The target is a ubiquitin Mut7-C domain-containing protein from Betaproteobacteria: MRTVPTASPVPPDPAPGQVAHITLKLMATLTDYLPPPRQGHQIGLDLPAGTTIQDVVERFRLPWQLVHLVLVDGVYIYPDQRDIRALRDGETLAIWPPVAGG

The starting binder is a nanobody, numbered sequentially along its chain: EVQLLESGGGEVQPGGSLRLSCAASGFTYSNSIDSWYRQAPGKQREWVSTIDFDGDTDYAESVKGRFTISRDNAKNTLYLQMSSLRAEDTAVYYCAKLVLVLRGGDLDPVGQYWGQGTLVTVKP

Backbone model:
Amino acid sequence: MRTVPTASPVPPDPAPGQVAHITLKLMATLTDYLPPPRQGHQIGLDLPAGTTIQDVVERFRLPWQLVHLVLVDGVYIYPDQRDIRALRDGETLAIWPPVAGG
Amino acid sequence: EVQLLESGGGEVQPGGSLRLSCAASGFTYSNSIDSWYRQAPGKQREWVSTIDFDGDTDYAESVKGRFTISRDNAKNTLYLQMSSLRAEDTAVYYCAKLVLVLRGGDLDPVGQYWGQGTLVTVKP
Repeated sequence: MRTVPTASPVPPDPAPGQVAHITLKLMATLTDYLPPPRQGHQIGLDLPAGTTIQDVVERFRLPWQLVHLVLVDGVYIYPDQRDIRALRDGETLAIWPPVAGG
Repeated sequence: EVQLLESGGGEVQPGGSLRLSCAASGFTYSNSIDSWYRQAPGKQREWVSTIDFDGDTDYAESVKGRFTISRDNAKNTLYLQMSSLRAEDTAVYYCAKLVLVLRGGDLDPVGQYWGQGTLVTVKP
């Protein structure tokens, strides 16, 4: 019998009509895209159910060339998952632009 | 292959301290974004802290001021210094490493790797 474990750090999607409160962090040169009020390089956001990472990128008008590393609660999100990965209540979305080695 | 091994877990009284280590092997050097997670019995895995390739750190609200993430690149080891421990900190702690390599002048992800966990028990 083939059984796939379903344990995941990703919380369940909010119910239809619900709102997810997330933290958005825009690192390095991306910080300039955060509107006031903000706390350094982050802001709290209330998002409708089903809002994806790509929806947030478009909402803040982030240049696609600057959306390079994308993490949700420290988990790397590959480019082909960003337009389908819904953000959930309590998550932190962090985005870095292209950067040289540290 | 990249392997991560957590250590340093154990039993501690409330208010005590522990230092967790996450030793990485299977490569010589790379840039990374490293994180700690924890999972209490019967609960979902919870993010604890992250340190990026520039050394910038971030923490969950529940641990701010009590936990400190750090990394020693020479030893390929990630640390979590835990202080003022409480019963609710009891969990299996996991490390994760997002490995980055320089390609075309920029750091690109290779993969994200997870350890097997180390148990921390804070006595009631």

All structures and outcomes below are computed by a structural model, so they are plausible predictions that no measurement has confirmed.

## Mutant 1: positions 104 and 106

In the binder's CDR3 loop, Gly104 has no lasting contact with the target, while Asp106 rests against the target's Pro98. What happens on changing glycine 104 to serine and aspartate 106 to tyrosine?

Computed binding goes up, and this mutant becomes the parent, the design on which changes are tried until one improves on it. Tyr106 covers the target's Pro98, Val99 and Ala100, and the binder's Leu102 meets the target's Gly101, although the binder's Asp52 loses its hydrogen bond to the target's Trp96. An aromatic ring probably suits this nonpolar stretch better than a carboxylate. Ser104 finds no steady partner but could contribute indirectly.

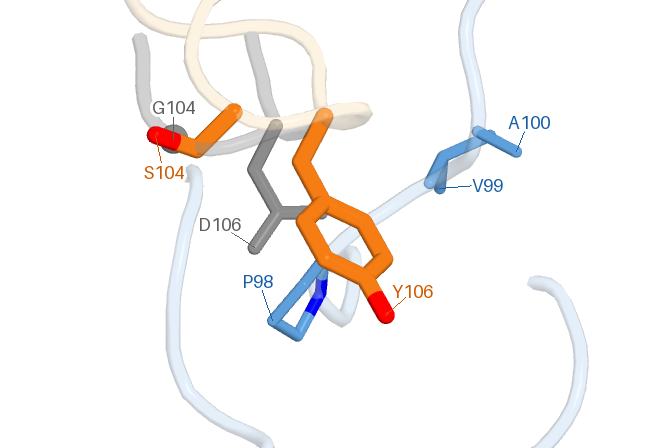
Aspartate 106 to tyrosine and glycine 104 to serine, with old side chains gray, new ones orange, and the target's Pro98, Val99 and Ala100 blue. Here and below, any dashes link polar atoms that lie close in one sampled model; the text counts only contacts that most of the models share.

## Mutant 2: position 98

The binder's Leu98, in CDR3, lies against the target's Tyr76. How does the design respond to an aromatic ring here, from changing leucine 98 to tyrosine?

It comes out far behind in the prediction. The model cannot place this binder with confidence, so there are no new contacts to interpret. The larger, stiffer side chain may simply not fit.

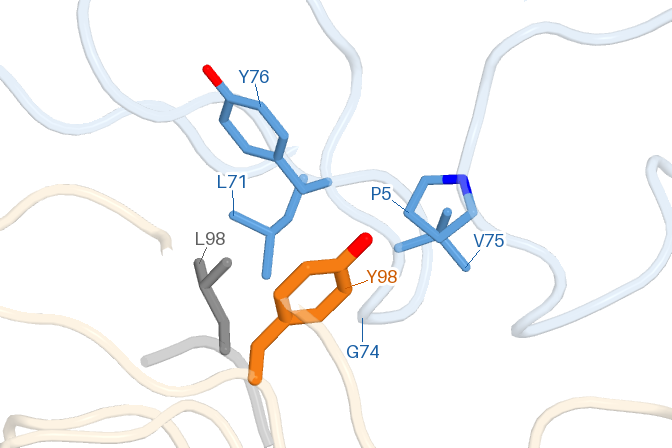
Leucine 98 to tyrosine, shown with the target's Leu71, Gly74, Val75 and Tyr76.

## Mutant 3: position 98

What if the same binder residue beside the target's Tyr76 becomes smaller and more polar, going from leucine 98 to threonine?

The calculation strongly disfavors this too. Thr98 no longer reaches Tyr76 and only grazes the target's Leu71 and Gly74. Threonine is probably too short to fill the nonpolar space that leucine occupies.

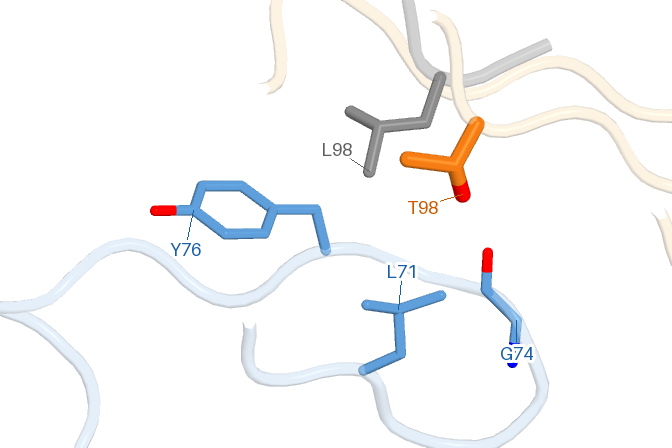
Leucine 98 to threonine, with the target's Leu71, Gly74 and Tyr76.

## Mutant 4: positions 54 and 56

In the binder's CDR2 loop, Asp54 has no regular partner and Asp56 just brushes the target's Met27. What follows from changing aspartate 54 to leucine and aspartate 56 to asparagine?

Computed binding goes down. Leu54 remains unengaged, Asn56 lightly touches the target's Met27 and His41, and the binder's Asp52 regains its hydrogen bond to the target's Trp96. These contacts do not explain the decline, though removing negative charge near the target's Lys25 might.

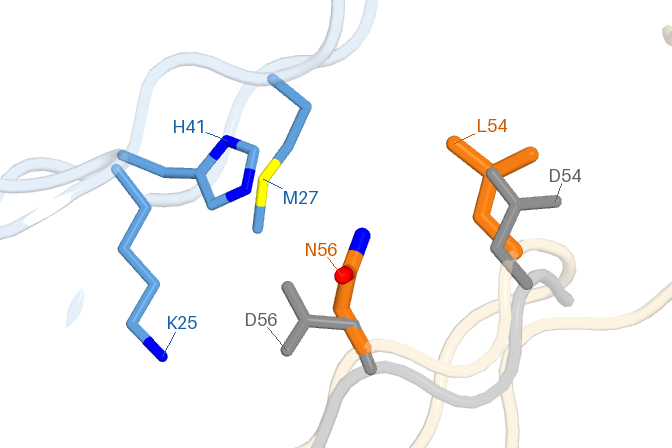
Aspartate 56 to asparagine and aspartate 54 to leucine, with the target's Lys25, Met27 and His41.

## Mutant 5: positions 105 and 108

The binder's Gly105 skims the target's Val99, Ala100 and Gly101, and its Asp108 hydrogen-bonds to the target's His68. How does CDR3 take glycine 105 to valine together with aspartate 108 to lysine?

The pair is disfavored by the calculation. Val105 makes the same faint contacts as glycine and the binder's Leu107 settles against the target's Val99, but Lys108 has no steady partner. The missing bond to His68 is a likely cost, though valine may also restrict the loop.

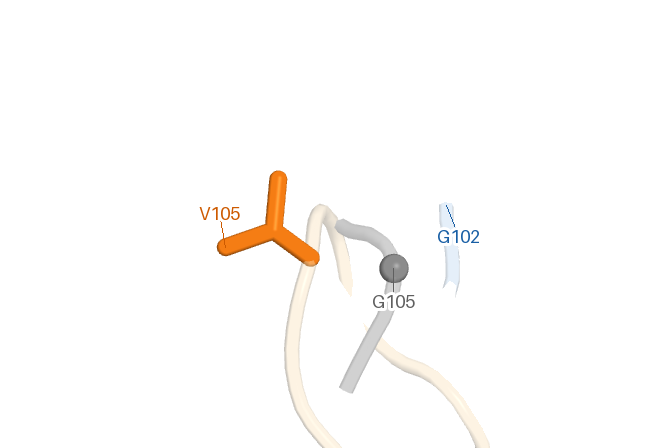
Glycine 105 to valine, with the target's Gly102.

## Mutant 6: positions 98 and 107

The binder's Leu107 touches the target's Gly101 and uses its backbone to hydrogen-bond with the target's His68 and Val99. The binder's Leu98 meets the target's Tyr76. What comes of changing leucine 98 to isoleucine and leucine 107 to histidine?

Computed binding drops sharply. Both new residues keep the old contacts, but the binder shifts, its Trp114 leaving the target's Val75 and its Gln112 losing a hydrogen bond to the target's Gly74. Isoleucine branches closer to the backbone and may fit poorly, although histidine could share the responsibility.

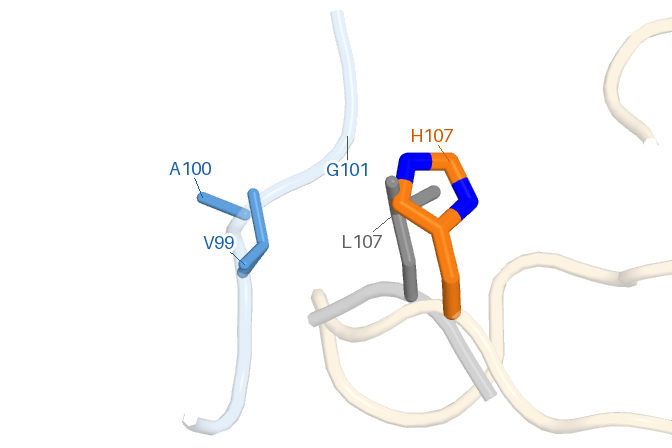
Leucine 107 to histidine, with the target's Val99, Ala100 and Gly101.

## Mutant 7: positions 52 and 112

The binder's Asp52 lightly contacts the target's Met27 and Trp96. Its Gln112 lies against the target's Val75 and hydrogen-bonds to the neighboring backbone at Gly74 and Tyr76. Where do aspartate 52 to methionine and glutamine 112 to isoleucine leave the design?

They put it well behind the parent in the prediction. Met52 presses on Trp96, but Ile112 only grazes the target's Val4, and the binder moves. Its Ile33, Leu100 and Trp114 lose the target's Trp96, Leu69 and Val75, respectively. This wider disruption probably outweighs the local gain in packing.

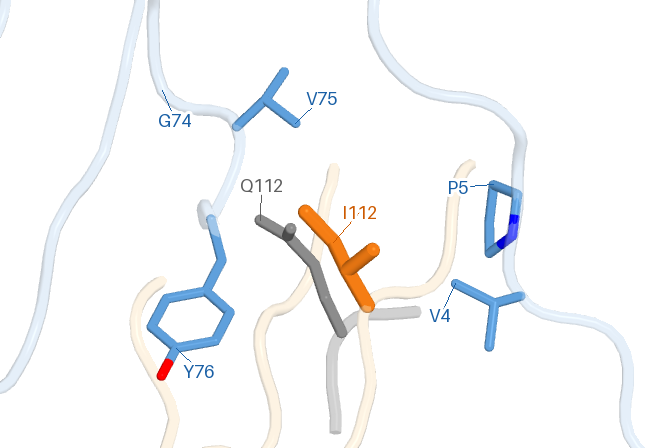
Glutamine 112 to isoleucine, with the target's Val4, Gly74, Val75 and Tyr76.

## Mutant 8: positions 33 and 58

Ile33, in the binder's CDR1, sits on the target's Leu71 and Trp96, while Asp58 in CDR2 forms a salt bridge with the target's Lys25. What is the effect of isoleucine 33 to leucine plus aspartate 58 to tyrosine?

The mutant is heavily disfavored by the calculation. Leu33 keeps only Trp96, and Tyr58 gives up Lys25 for the target's Met27 and His41. The binder repositions, breaking the hydrogen bond from its Tyr37 to the backbone of the target's Asp73. Either the lost salt bridge or the reshaped packing could account for this result.

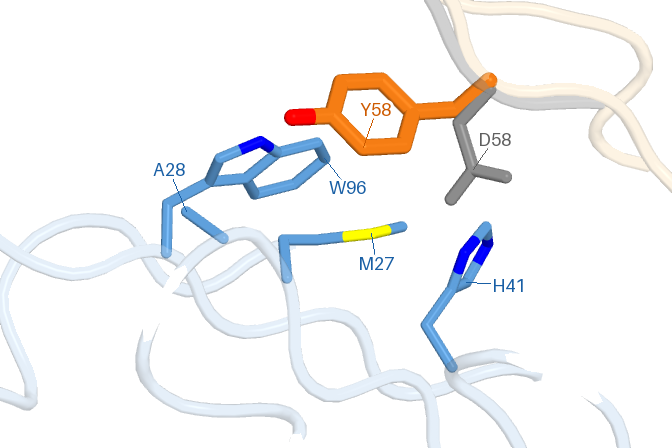
Aspartate 58 to tyrosine, with the old binder laid onto the new pose and the target's Met27, Ala28, His41 and Trp96 drawn.

## Mutant 9: positions 106 and 107

The binder's Tyr106 spans the target's Pro98 to Ala100, and its Leu107 touches the target's Gly101 while making backbone bonds to His68 and Val99. What if tyrosine 106 goes to glycine and leucine 107 to phenylalanine?

Computed binding falls. Gly106 has only a slight contact with Ala100. Phe107 keeps the bond to His68 and leans on Val99, but loses the backbone bond there. A ring one position along apparently cannot replace the tyrosine, and glycine may also loosen the loop.

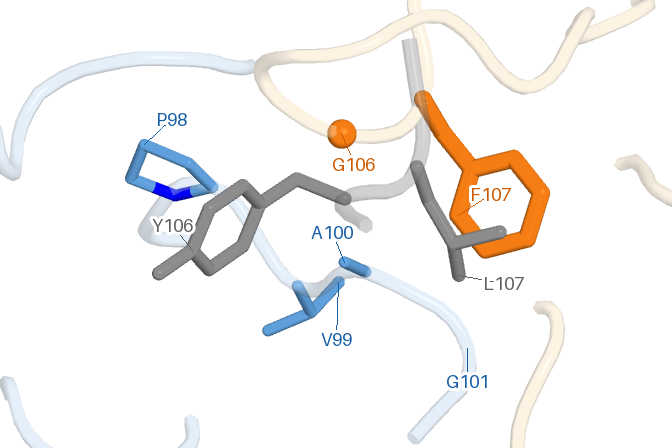
Leucine 107 to phenylalanine and tyrosine 106 to glycine, with the target's Pro98 to Gly101.

## Mutant 10: positions 33 and 102

The binder's Ile33 contacts the target's Leu71 and Trp96, and its Leu102 contacts the target's Gly101. How does isoleucine 33 to serine fare alongside leucine 102 to tyrosine?

The prediction is about level, so the parent is kept. Ser33 scarcely reaches Leu71, whereas Tyr102 stretches across the target's Ala100, Gly101 and Gly102. The binder shifts, and its Asp56 gains a salt bridge with the target's Lys25. These gains may offset the lost nonpolar packing.

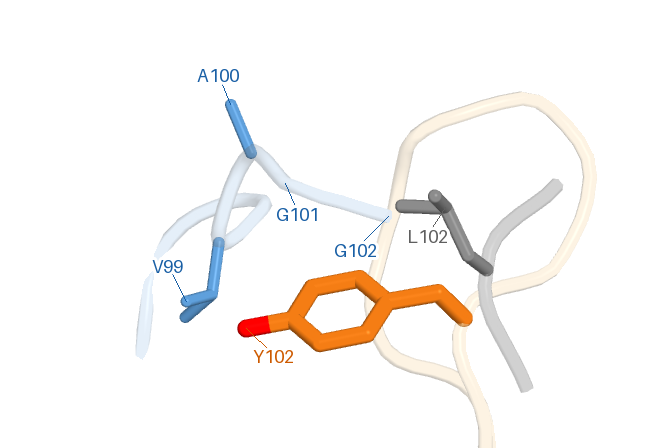
Leucine 102 to tyrosine, with the target's Val99 to Gly102.

## Mutant 11: position 50

Thr50, in the binder's CDR2, makes only glancing contact with the target's Gly74. What does a long, charged side chain do here, on changing threonine 50 to arginine?

Computed binding goes down steeply. Arg50 reaches the target's Trp96 but also brings its positive charge close to the target's Lys25. Repulsion is a likely cause, and sheer bulk may add to it.

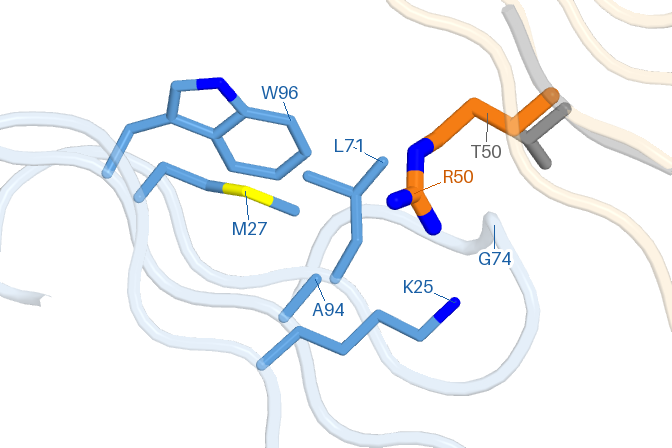
Threonine 50 to arginine, with the target's Lys25, Met27, Gly74 and Trp96.

## Mutant 12: positions 50 and 102

The binder's Thr50 lies just within reach of the target's Gly74, and its Leu102 rests on the target's Gly101. What about threonine 50 to tyrosine with leucine 102 to phenylalanine?

This mutant finishes far behind in the prediction. Tyr50 contacts the target's Met27 and Trp96 and Phe102 stays on Gly101, but the binder's Tyr37 loses a hydrogen bond to the backbone of the target's Val75. Since tyrosine is uncharged, crowding at position 50 is a plausible problem shared with arginine.

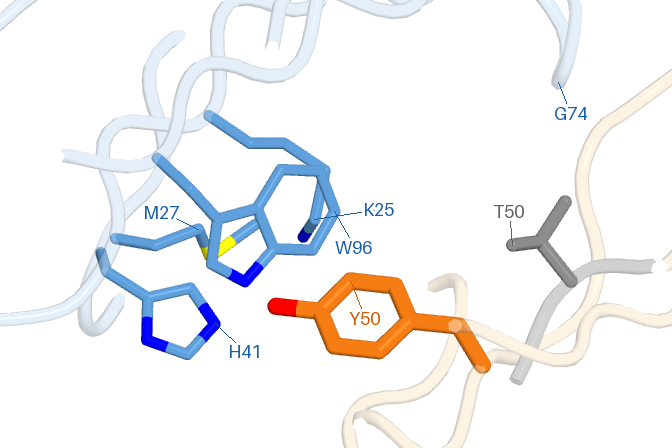
Threonine 50 to tyrosine, with the target's Lys25, Met27, Gly74 and Trp96.

## Mutant 13: positions 98 and 112

The binder's Leu98 adjoins the target's Tyr76, and its Gln112 engages the target's loop from Gly74 to Tyr76. What results from leucine 98 to tryptophan and glutamine 112 to histidine?

The calculation disfavors them by a wide margin. Trp98 reaches the target's Tyr76 and Tyr78, but His112 has no stable contact, and the binder's Tyr37 and Trp114 both lose the target's Val75. The bulky indole may push that loop away, or histidine may fail to hold it.

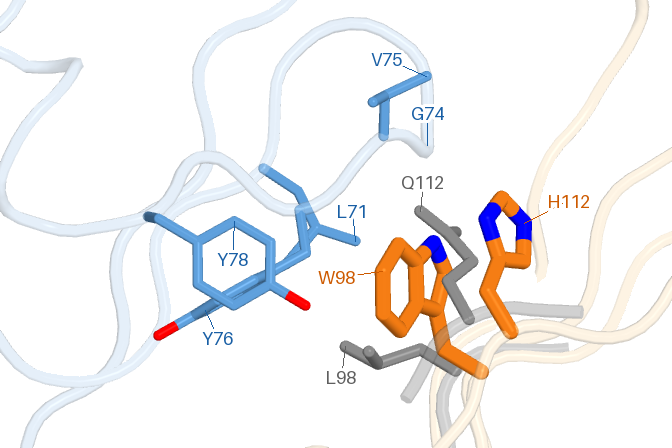
Leucine 98 to tryptophan and glutamine 112 to histidine, with the target's Gly74, Val75, Tyr76 and Tyr78.

## Mutant 14: positions 58 and 102

The binder's Asp58 pairs with the target's Lys25, and its Leu102 touches the target's Gly101. How do aspartate 58 to proline and leucine 102 to serine affect the design?

Computed binding is much lower. Pro58 only brushes Lys25, and Ser102 sits loosely by the target's Gly101 and Gly102. Proline offers lysine no polar side chain and can distort a strand, which may explain the loss, though its effect is not separated from serine's.

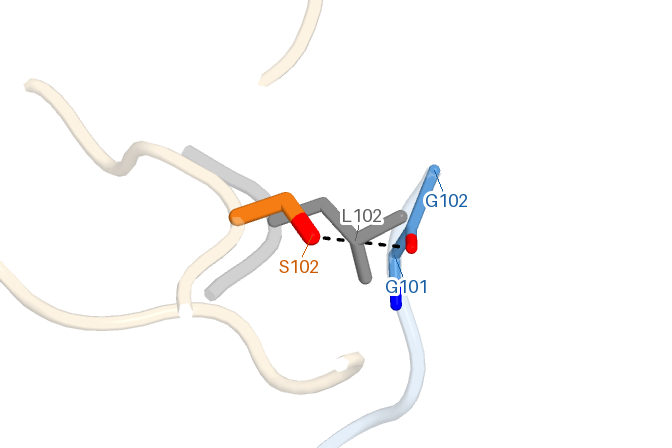
Leucine 102 to serine, with the target's Gly101 and Gly102.

## Mutant 15: position 56

In the parent, the binder's Asp56 has just a faint contact with the target's Met27. What happens with aspartate 56 to histidine alone?

It is strongly disfavored by the calculation. His56 finds no lasting partner, and the binder's Tyr37 loses its bond to the backbone of the target's Val75. The contacts hardly explain so large an effect, but histidine and the earlier asparagine both remove a negative charge that may attract the target's Lys25.

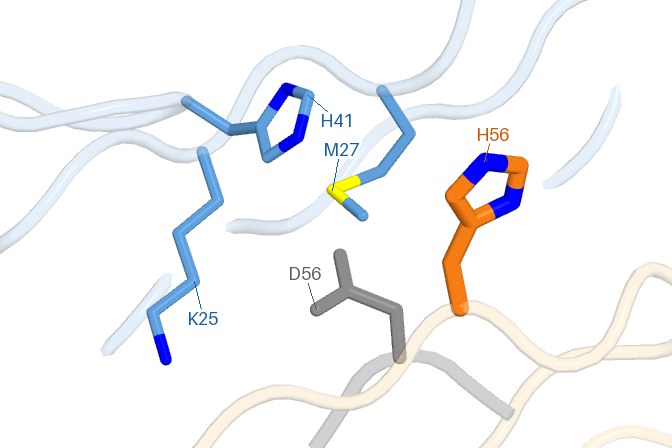
Aspartate 56 to histidine, with the target's Lys25, Met27 and His41.

## Mutant 16: position 102

The binder's Leu102 lies against Gly101 at the target's tail. What does leucine 102 to phenylalanine do by itself?

Computed binding is essentially unchanged, and leucine stays. Phe102 adds contact with the target's Ala100, perhaps worth little on a tail that is likely flexible. This result also points to Tyr50 as the main liability in mutant 12.

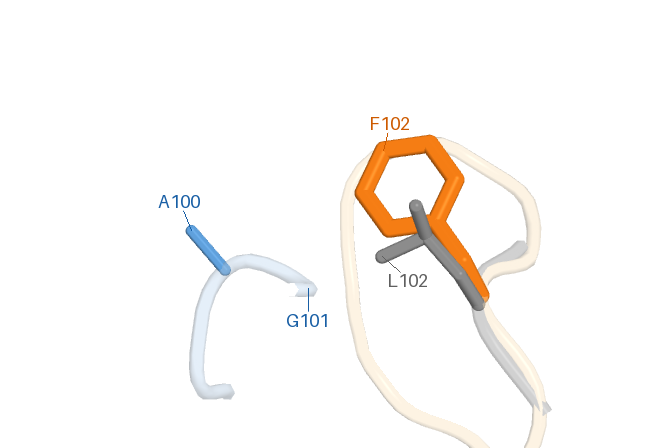
Leucine 102 to phenylalanine, with the target's Ala100 and Gly101.

## Mutant 17: position 58

The binder's Asp58 holds the target's Lys25 in a salt bridge. How does a neutral hydroxyl group compare, on changing aspartate 58 to threonine?

The mutant comes out ahead in the prediction and becomes the parent. Thr58 both hydrogen-bonds to Lys25 and lies against it, while the binder's Asp56 takes over the salt bridge. The binder's Asp52 again bonds to the target's Trp96, although its Tyr37 and Trp114 lose the target's Val75. Threonine probably supports the lysine while freeing its charge to pair with Asp56.

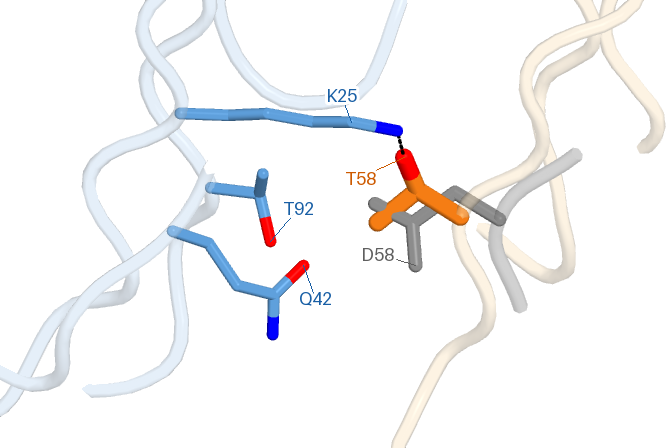
Aspartate 58 to threonine, with the target's Lys25, Gln42 and Thr92.

## Mutant 18: positions 108 and 112

In this parent, the binder's Asp108 hydrogen-bonds to the target's His68, and its Gln112 to the target's backbone at Gly74 and Tyr76. What do aspartate 108 to asparagine and glutamine 112 to methionine bring?

The calculation favors the pair, and both are kept. Asn108 preserves the bond to His68, suggesting that it needs no negative charge. Met112 exchanges glutamine's hydrogen bonds for nonpolar contact with the target's Val75. Its flexible, unbranched chain may fit where isoleucine and histidine do not, though neither change is tested alone.

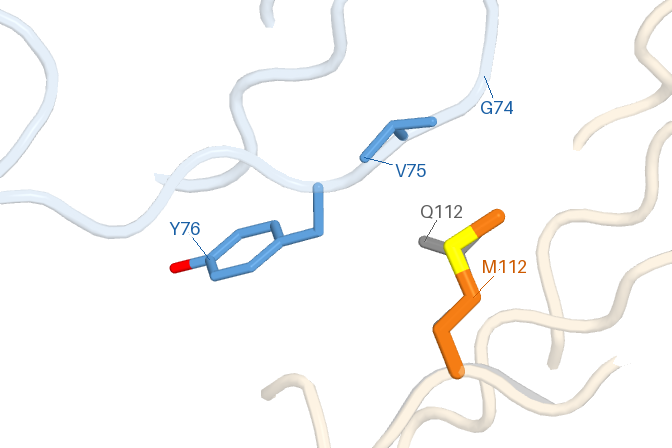
Glutamine 112 to methionine, with the target's Gly74, Val75 and Tyr76.

## What the predictions favor

Mutant 18 is the best design overall, far ahead of the start in the prediction. It carries Thr58, Ser104, Tyr106, Asn108 and Met112: EVQLLESGGGEVQPGGSLRLSCAASGFTYSNSIDSWYRQAPGKQREWVSTIDFDGDTTYAESVKGRFTISRDNAKNTLYLQMSSLRAEDTAVYYCAKLVLVLRSGYLNPVGMYWGQGTLVTVKP

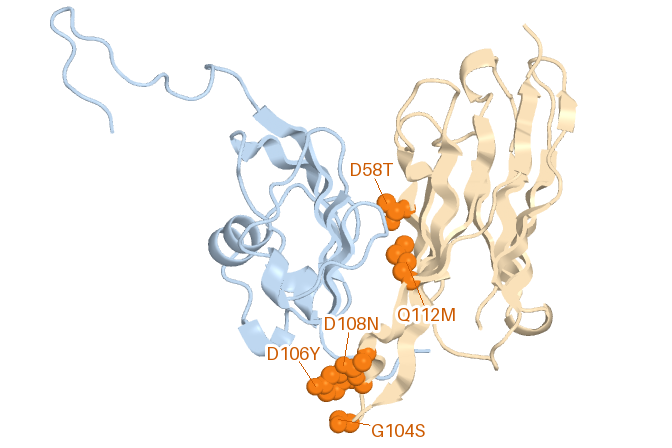
The whole final complex, with the target pale blue, the binder pale orange, and side chains that differ from the start as orange spheres.

The predictions favor a binder that covers the target's Leu69, Leu71, Tyr76 and Trp96 with closely fitting nonpolar side chains, supplied here by Ile33, Phe53, Leu98, Leu100 and Pro109. Leucine is preferred at binder position 98 over every alternative tried. Around this core, the binder's Asp52 hydrogen-bonds to the target's Trp96, and its framework residues Tyr37 and Trp47 engage the target's Asp73.

Along the target's tail, the favored CDR3 has an aromatic ring at 106 and a backbone at 107 that bonds to the target's His68 and Val99. It also offers a hydrogen-bond partner for His68 at 108 and a flexible nonpolar chain for the target's Val75 at 112. The target's Lys25 is best served by a negative charge at binder position 56 and a small polar residue at 58.

In the binder, the predictions argue against bulky or positive residues at 50, aromatic or small polar residues at 98, and removing the charge at 56. A larger side chain at 102 brings no clear benefit, and added contact at one position tends not to help when it displaces the binder's other contacts.